# Single swaps in a minibinder against an EfeO-type cupredoxin-like protein

The target is an EfeO-type cupredoxin-like domain-containing protein from Alphaproteobacteria. Its modelled binding site consists mostly of loops, which present aromatic rings and prolines alongside polar side chains.

Target sequence: MPLSRRQFLLAASIAPFSAGLATSANATTTHEVSIEGFAFSPASLSIAAGDTVTFTNNDAAPHTATAQSAGLDTGTLNSGDSESLTFNTPGTFAYRCRFHPAMRGTVTVT

Starting 72-residue binder: EKEIVIVFIFKRGKDYEAINVILDSNGNLKYAELQDDKGYPIKKKITIKELIKKLEEASKEYTLISVKIQIQ

Modelled complex:
């Protein structure tokens, strides 16, 4: 019984599987959301788990970006302030400004 | 279910205070809410009389930063 042929088949089947999946899981990226005109831009954002979103307030009025279902909150951003939130859990997270309840956004984490 | 929200933001030194007025789609008052400098409610569902008094007090002690009308 040729054990070398079984070892050869196992080696061939492992190489293409491991190369295809590992590289996409390790990237982390910082995404930018501008707060201007009482709106989040972009209002809908798709990111990978472990990525960071930086919110910058370009309005004169204070704002927050608060994702209560995720327990994530920039706190109060005064004019010109920036703050970052890291999203580690896959899901779709609605967030709002606490001062302006009509200011809404979504982060989809995959 | 659409609501009209009017947000008054006032500033005194480094502190903010917000007053949210919530109207139905016909413009009738549903309620008003007072918020702290972090946007958390201090007092929910204040009466019209309390709202007028608070706006008078805020305009005397605070600088009006913004008034924003939005649909939600």
């Amino acid at each position: 019984m040729p054990l070398s042929r079984r070892q050869f088949l196992l080696a061939a089947s492992i190489a293409p599987f491991s190369a295809g999946l590992a590289t996409s899981a390790n990237a982390t990226t910082t995404h930018e959301v501008s707060i201007e005109g009482f709106a989040f831009s972009p209002a809908s954002l798709s990111i990978a788990a472990g990525d960071t979103v930086t919110f910058t307030n370009n309005d004169a009025a204070p704002h927050t970006a608060t994702a209560q279902s995720a327990g994530l909150d920039t706190g109060t951003l005064n004019s010109g302030d920036s703050e970052s939130l890291t999203f580690n859990t896959p899901g779709t997270f609605a967030y709002r400004c606490r001062f302006h309840p009509a200011m809404r956004g979504t982060v989809t984490v995959t | 279910e659409k609501e009209i929200v009017i947000v008054f933001i006032f500033k005194r030194g480094k502190d903010y205070e917000a007053i949210n007025v919530i109207l139905d789609s016909n413009g009738n008052l549903k309620y008003a809410e007072l918020q702290d400098d972090k946007g958390y409610p201090i007092k929910k569902k204040i009466t019209i009389k309390e709202l007028i008094k608070k706006l008078e007090e805020a305009s005397k002690e605070y600088t009006l930063i913004s008034v924003k009308i939005q649909i939600q």

The binder's strands face the target loop spanning Arg98 to Ala102, together with nearby Phe38, Pro62, Thr76 and Asn78. Each reported effect is judged from a predicted interface, so structures and outcomes are computed, not measured. Every design makes one swap in the baseline, the best design up to that point.

## 1. I9V

Binder Ile9, on strand 1, rests against target Pro62 and Phe99. In the computational screen, I9V is predicted to weaken binding. No reliable pose emerges, and the swap is dropped. Valine is one carbon shorter and may fill the space beside these rings less well.

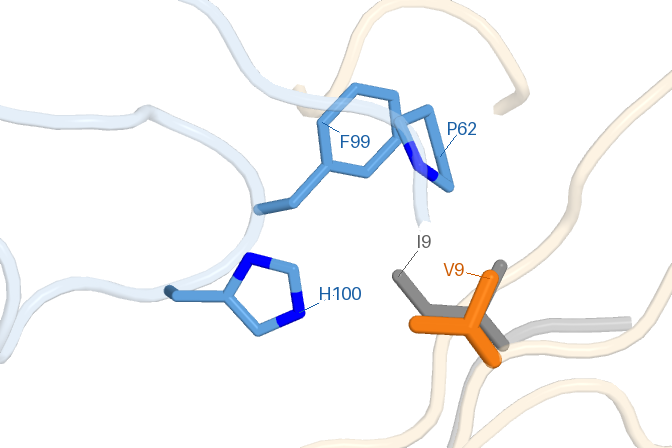
I9V near target Pro62, Phe99 and His100, with the old side chain gray, the new one orange and target residues blue. The close-ups each come from a single predicted structure, whose polar contacts are dashed; the description keeps to bonds found in a majority of the models.

## 2. P41Y

Binder Pro41, on strand 4, has no consistent target contact. The predicted call for P41Y is that binding is sharply down. The complex becomes uncertain, so proline stays. Lost contacts cannot explain this, but proline may set the local backbone shape, or tyrosine may be too bulky.

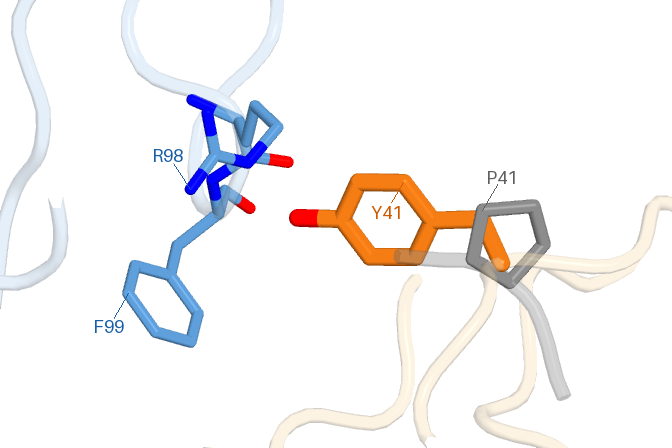
P41Y laid onto the baseline pose, near target Arg98 and Phe99.

## 3. Y40K

Binder Tyr40, also on strand 4, lies against target Arg98. The binder bearing Y40K is expected to stick far worse than the baseline. It cannot be placed with confidence and is set aside. Lysine removes a ring suited to lying along arginine, and its positive charge may repel that partner.

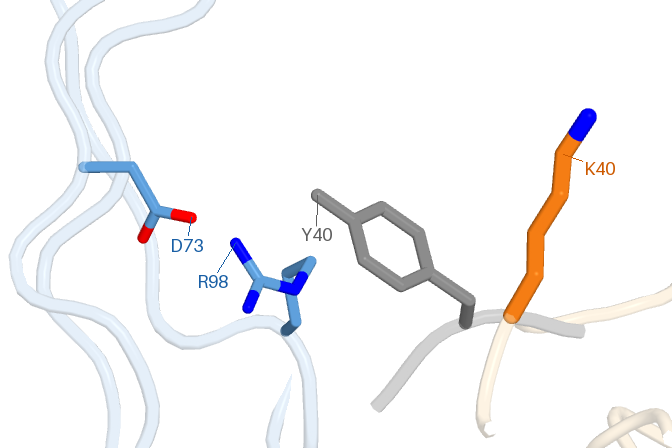
Y40K laid onto the baseline pose, near target Asp73 and Arg98.

## 4. Y16R

Binder Tyr16, on strand 2, contacts target Pro62 and Asn78 and hydrogen-bonds to the latter. Model output for Y16R indicates severely impaired binding. The pose is unresolved, and tyrosine is retained. A flexible, charged side chain is probably a poor cover for the nonpolar proline ring.

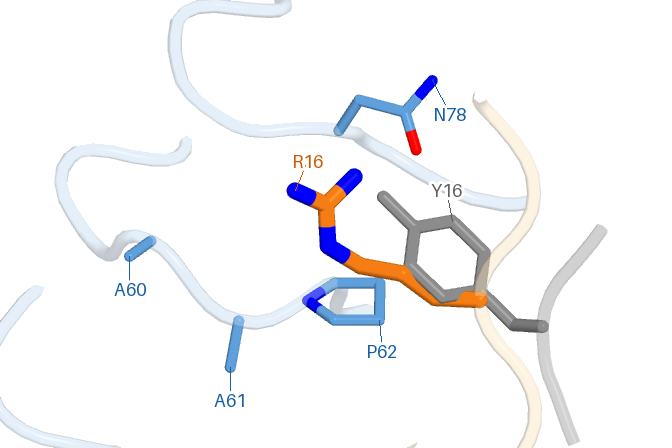
Y16R laid onto the baseline pose, near target Ala60, Ala61, Pro62 and Asn78.

## 5. V7L

Binder Val7, on strand 1, sits against target His100. In the screen, V7L is predicted to weaken binding greatly. No dependable complex results, so the baseline stands. Both side chains are hydrophobic, which suggests that the difficulty lies in leucine's greater length or different branching.

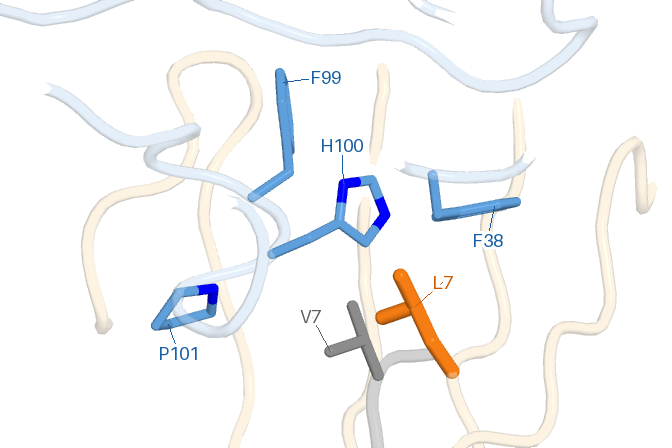
V7L with target Phe38, Phe99, His100 and Pro101.

## 6. Q35M

Binder Gln35, on strand 3, hydrogen-bonds to the backbone of target Arg98. For Q35M, the computed call is that binding is about flat. Methionine only grazes Arg98, so the lost bond appears to contribute little on balance. The swap is not carried forward.

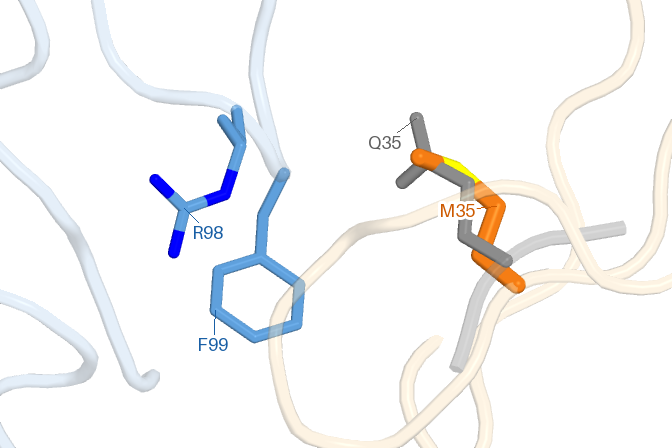
Q35M beside target Arg98 and Phe99.

## 7. N20I

Binder Asn20, on strand 2, makes only marginal contact with target Phe99. The binder bearing N20I is predicted to hold the target much less well than the baseline. Its placement is uncertain, and asparagine stays. So slight a contact does not explain the loss, although a polar amide may suit the neighboring target backbone better than a branched hydrocarbon.

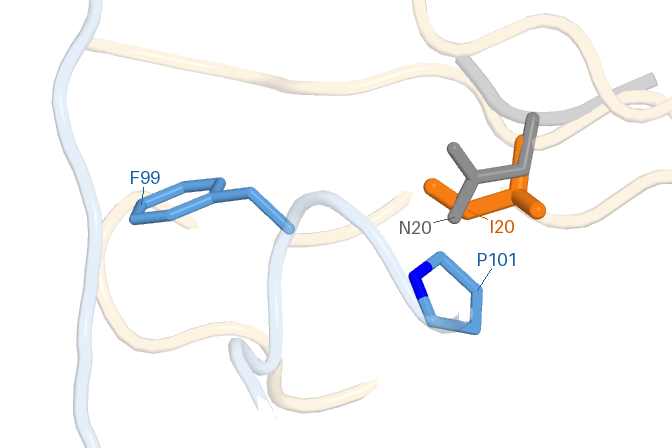
N20I laid onto the baseline pose, near target Phe99 and Pro101.

## 8. Y40D

This swap replaces binder Tyr40, which lies against target Arg98, with an acid. Model output for Y40D shows impaired binding. There is no trustworthy pose, and the baseline is unchanged. Aspartate costs less than lysine, as might be expected near arginine, but neither charge seems to replace the ring's broad surface.

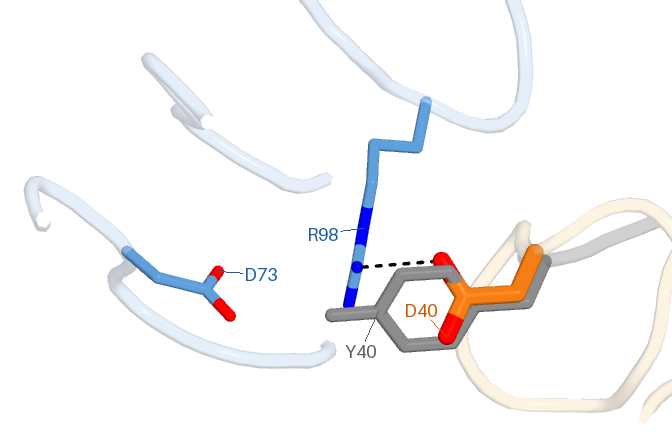
Y40D with target Asp73 and Arg98.

## 9. I71L

Binder Ile71, on strand 5, just brushes target Ala102. In the screen, I71L is predicted to leave binding essentially unchanged. Leucine makes the same faint contact, consistent with a peripheral position that accepts either isomer. The baseline keeps isoleucine.

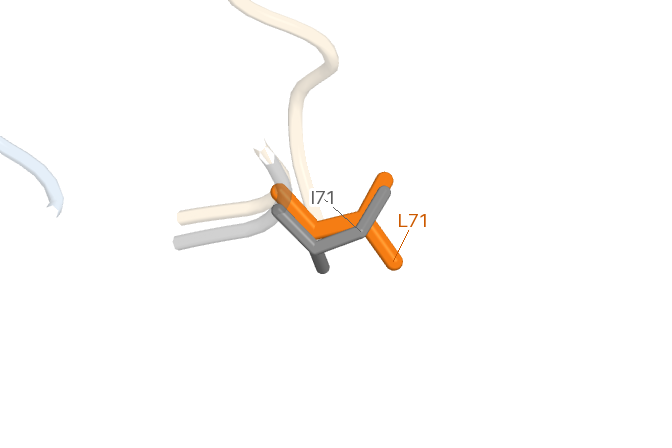
I71L, with no target residue close enough to draw.

## 10. D37L

Binder Asp37, in a loop, hydrogen-bonds through its backbone to target Thr76. The call for D37L is that predicted binding is down. No clear pose is found, and the swap is discarded. Leucine has the same backbone groups, so the effect may be indirect, perhaps through the shape of the loop.

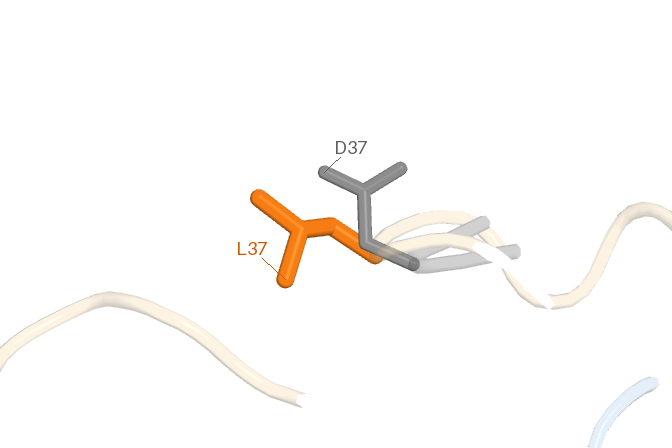
D37L, with no target residue within drawing range.

## 11. V7W

Binder Val7, which contacts target His100, now gives way to the largest aromatic side chain. The binder bearing V7W is expected to stick far worse than the baseline. It has no reliable placement and is not kept. Together with the leucine result, this suggests little spare room against the target loop.

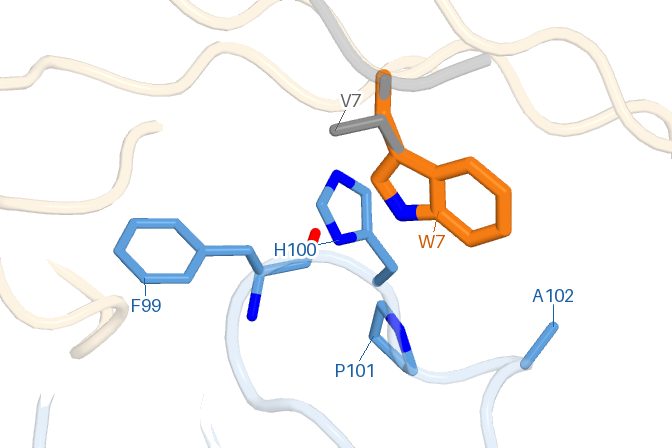
V7W with target Phe99, His100, Pro101 and Ala102.

## 12. Q70L

Binder Gln70, on strand 5, rests on target Ala102. Model output for Q70L points to impaired binding. The complex is poorly defined, and glutamine remains. Although alanine is nonpolar, the exposed loop backbone around it may favor a side chain that can hydrogen-bond.

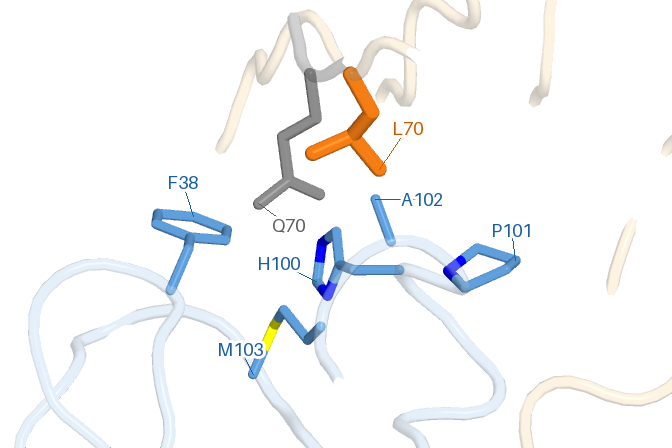
Q70L with target Phe38 and the stretch from His100 to Met103.

## 13. Q35T

Binder Gln35, which bonds to the backbone of target Arg98, is shortened to threonine. In the screen, Q35T is predicted to strengthen binding, and this design becomes the baseline.

Thr35 itself has no persistent target contact. Elsewhere, binder Tyr16 gains packing against target Thr76 and Phe99, and binder Ala18 also meets Phe99. The backbone hydrogen bonds from binder Asp37 to target Thr76 and from binder Lys38 to target Arg98 disappear. A short, strand-favoring residue may let the sheet settle onto Phe99 in a way that the longer glutamine and methionine do not.

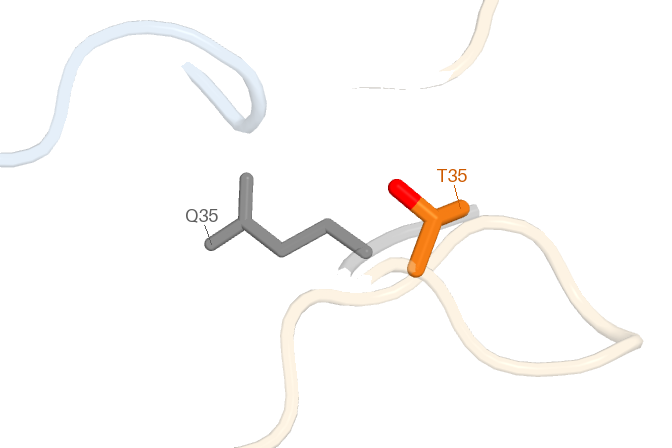
Q35T with the old binder laid onto the new pose and no target residue close enough to draw.

## 14. S66E

Binder Ser66, on strand 5, makes no lasting contact with the target. The computed call for S66E is that binding is up, and the swap joins Q35T in the baseline.

Glu66 lies against target Phe38 and His100 and hydrogen-bonds to the histidine. Binder Asn20 gains contact with target Pro101, while binder Ile9 and Lys68 lose contact with target Pro62 and His100, respectively. Glutamate probably spans a gap that serine cannot, offering methylene groups for packing and a carboxylate as an acceptor.

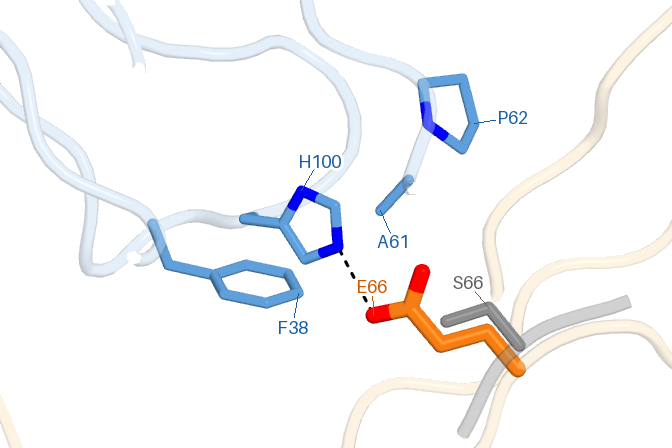
S66E with target Phe38, Ala61, Pro62 and His100.

## 15. Y16H

Binder Tyr16 now covers target Pro62, Thr76 and Phe99 and still hydrogen-bonds to Asn78. The binder bearing Y16H is predicted to stick much more weakly than the baseline. Its pose is uncertain, and the swap is dropped. Histidine is aromatic, but may be too polar for this largely hydrophobic patch.

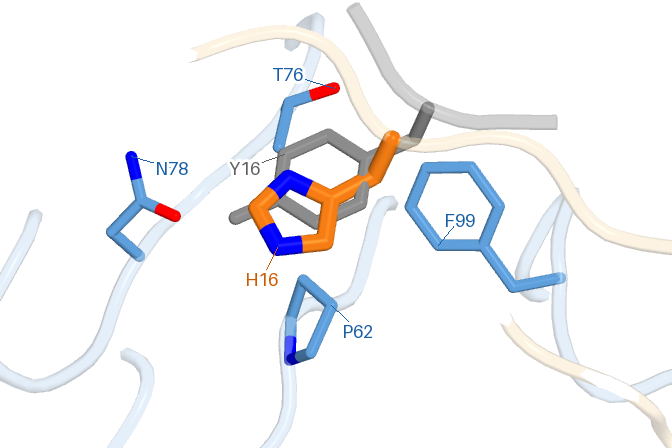
Y16H laid onto the baseline pose, near target Pro62, Thr76, Asn78 and Phe99.

## 16. Y16I

An aliphatic residue next replaces binder Tyr16 at target Pro62, Thr76, Asn78 and Phe99. Model output for Y16I shows roughly unaltered binding. Isoleucine keeps the Pro62 and Phe99 contacts but lacks the Thr76 contact and the Asn78 bond. Set beside arginine and histidine, it suggests that hydrophobic coverage matters more here than a ring or a hydrogen bond. Tyrosine stays in the baseline.

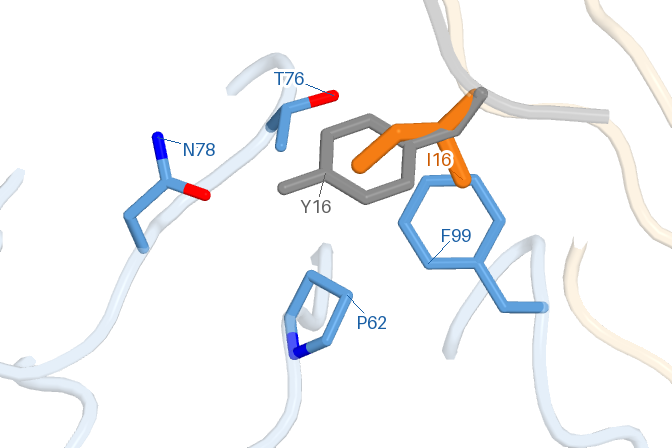
Y16I with target Pro62, Thr76, Asn78 and Phe99.

## 17. K68W

Binder Lys68, on strand 5, leans on target Phe38. In the screen, K68W is predicted to weaken binding substantially. No dependable pose remains, so lysine is kept. Its slender chain can bend along a phenyl ring, whereas a rigid indole may crowd the interface.

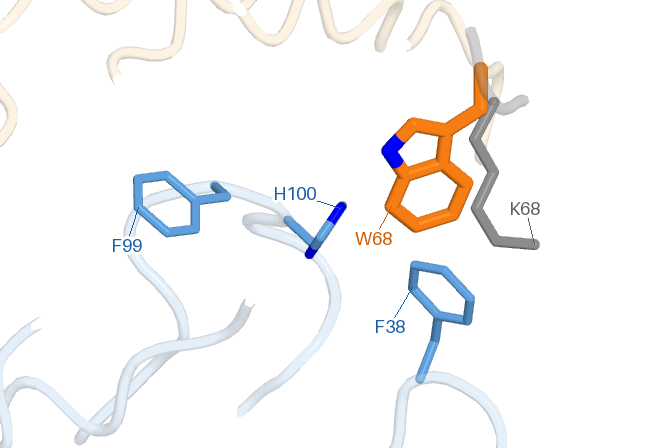
K68W with target Phe38, Phe99 and His100.

## 18. E66L

Binder Glu66 contacts target Phe38 and His100, with a hydrogen bond to the latter. For E66L, the call is that modelled binding is steeply down. The binder cannot be placed reliably, and glutamate stays. Leucine's side chain cannot accept a hydrogen bond, so glutamate's value probably depends on its polar tip as well as its reach.

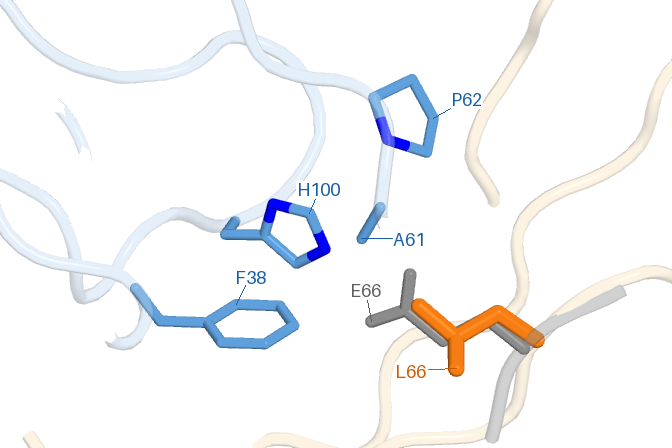
E66L with target Phe38, Ala61, Pro62 and His100.

## 19. V7S

Binder Val7, still against target His100, is exchanged for a smaller, polar residue. The binder bearing V7S is expected to stick better than the baseline, and the swap is kept.

Ser7 only skims target Phe99, His100 and Pro101, while binder Gln70 gains a hydrogen bond to the backbone of target Phe38. Removing bulk may let neighboring residues seat more closely. This fits the losses with leucine and tryptophan, although those swaps are made in an earlier baseline.

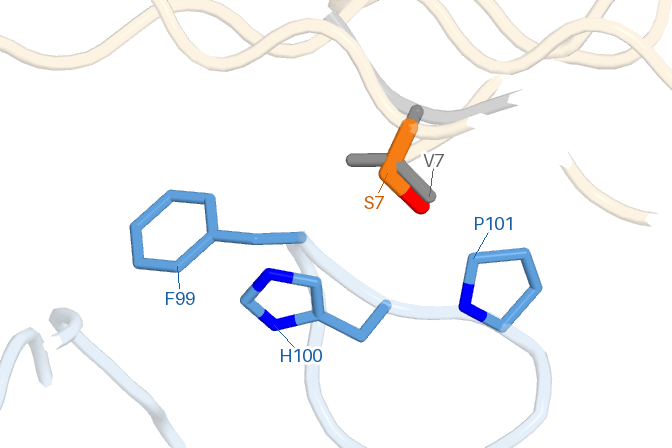
V7S with target Phe99, His100 and Pro101.

## The final design and the target's preferences

The best design carries Q35T, S66E and V7S. It is predicted to bind far better than the starting binder, and its interface is modelled with confidence.

Final sequence: EKEIVISFIFKRGKDYEAINVILDSNGNLKYAELTDDKGYPIKKKITIKELIKKLEEASKEYTLIEVKIQIQ

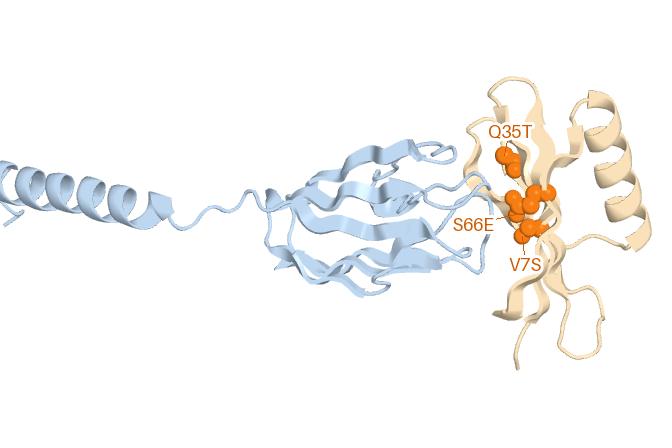
The final complex, with the target pale blue, the binder pale orange and the side chains from V7S, Q35T and S66E as orange spheres.

The predictions favor a sheet that covers the target's loop rings with nonpolar surface. Binder Ile9, Tyr16 and Ala18 gather around target Phe99, binder Tyr16 and Ile65 cover target Pro62, and binder Val5 meets target Pro101. Position 16 accepts tyrosine or isoleucine, and position 9 does better with isoleucine than valine. Binder Tyr40, preferred over either charged replacement, ends up against target Thr66, Gln68 and Arg98, with a hydrogen bond to Asp73. Beside it, binder Pro41 now contacts target Arg96 and Arg98.

Polar side chains are favored where they reach a partner. Binder Glu66 bonds to target His100, and binder Asn20 and Gln70 bond to the target backbone at Phe99 and Phe38, respectively. Binder Glu33 also forms a salt bridge with target Arg96, though no swap tests it. At binder positions 7 and 35, the small residues serine and threonine do best, apparently by allowing better contacts elsewhere.

Within the binder, the predictions argue against added bulk at positions 7, 41 and 68, arginine or histidine at 16, lysine or aspartate at 40, and branched hydrophobic replacements for the polar residues at 20, 37, 66 and 70.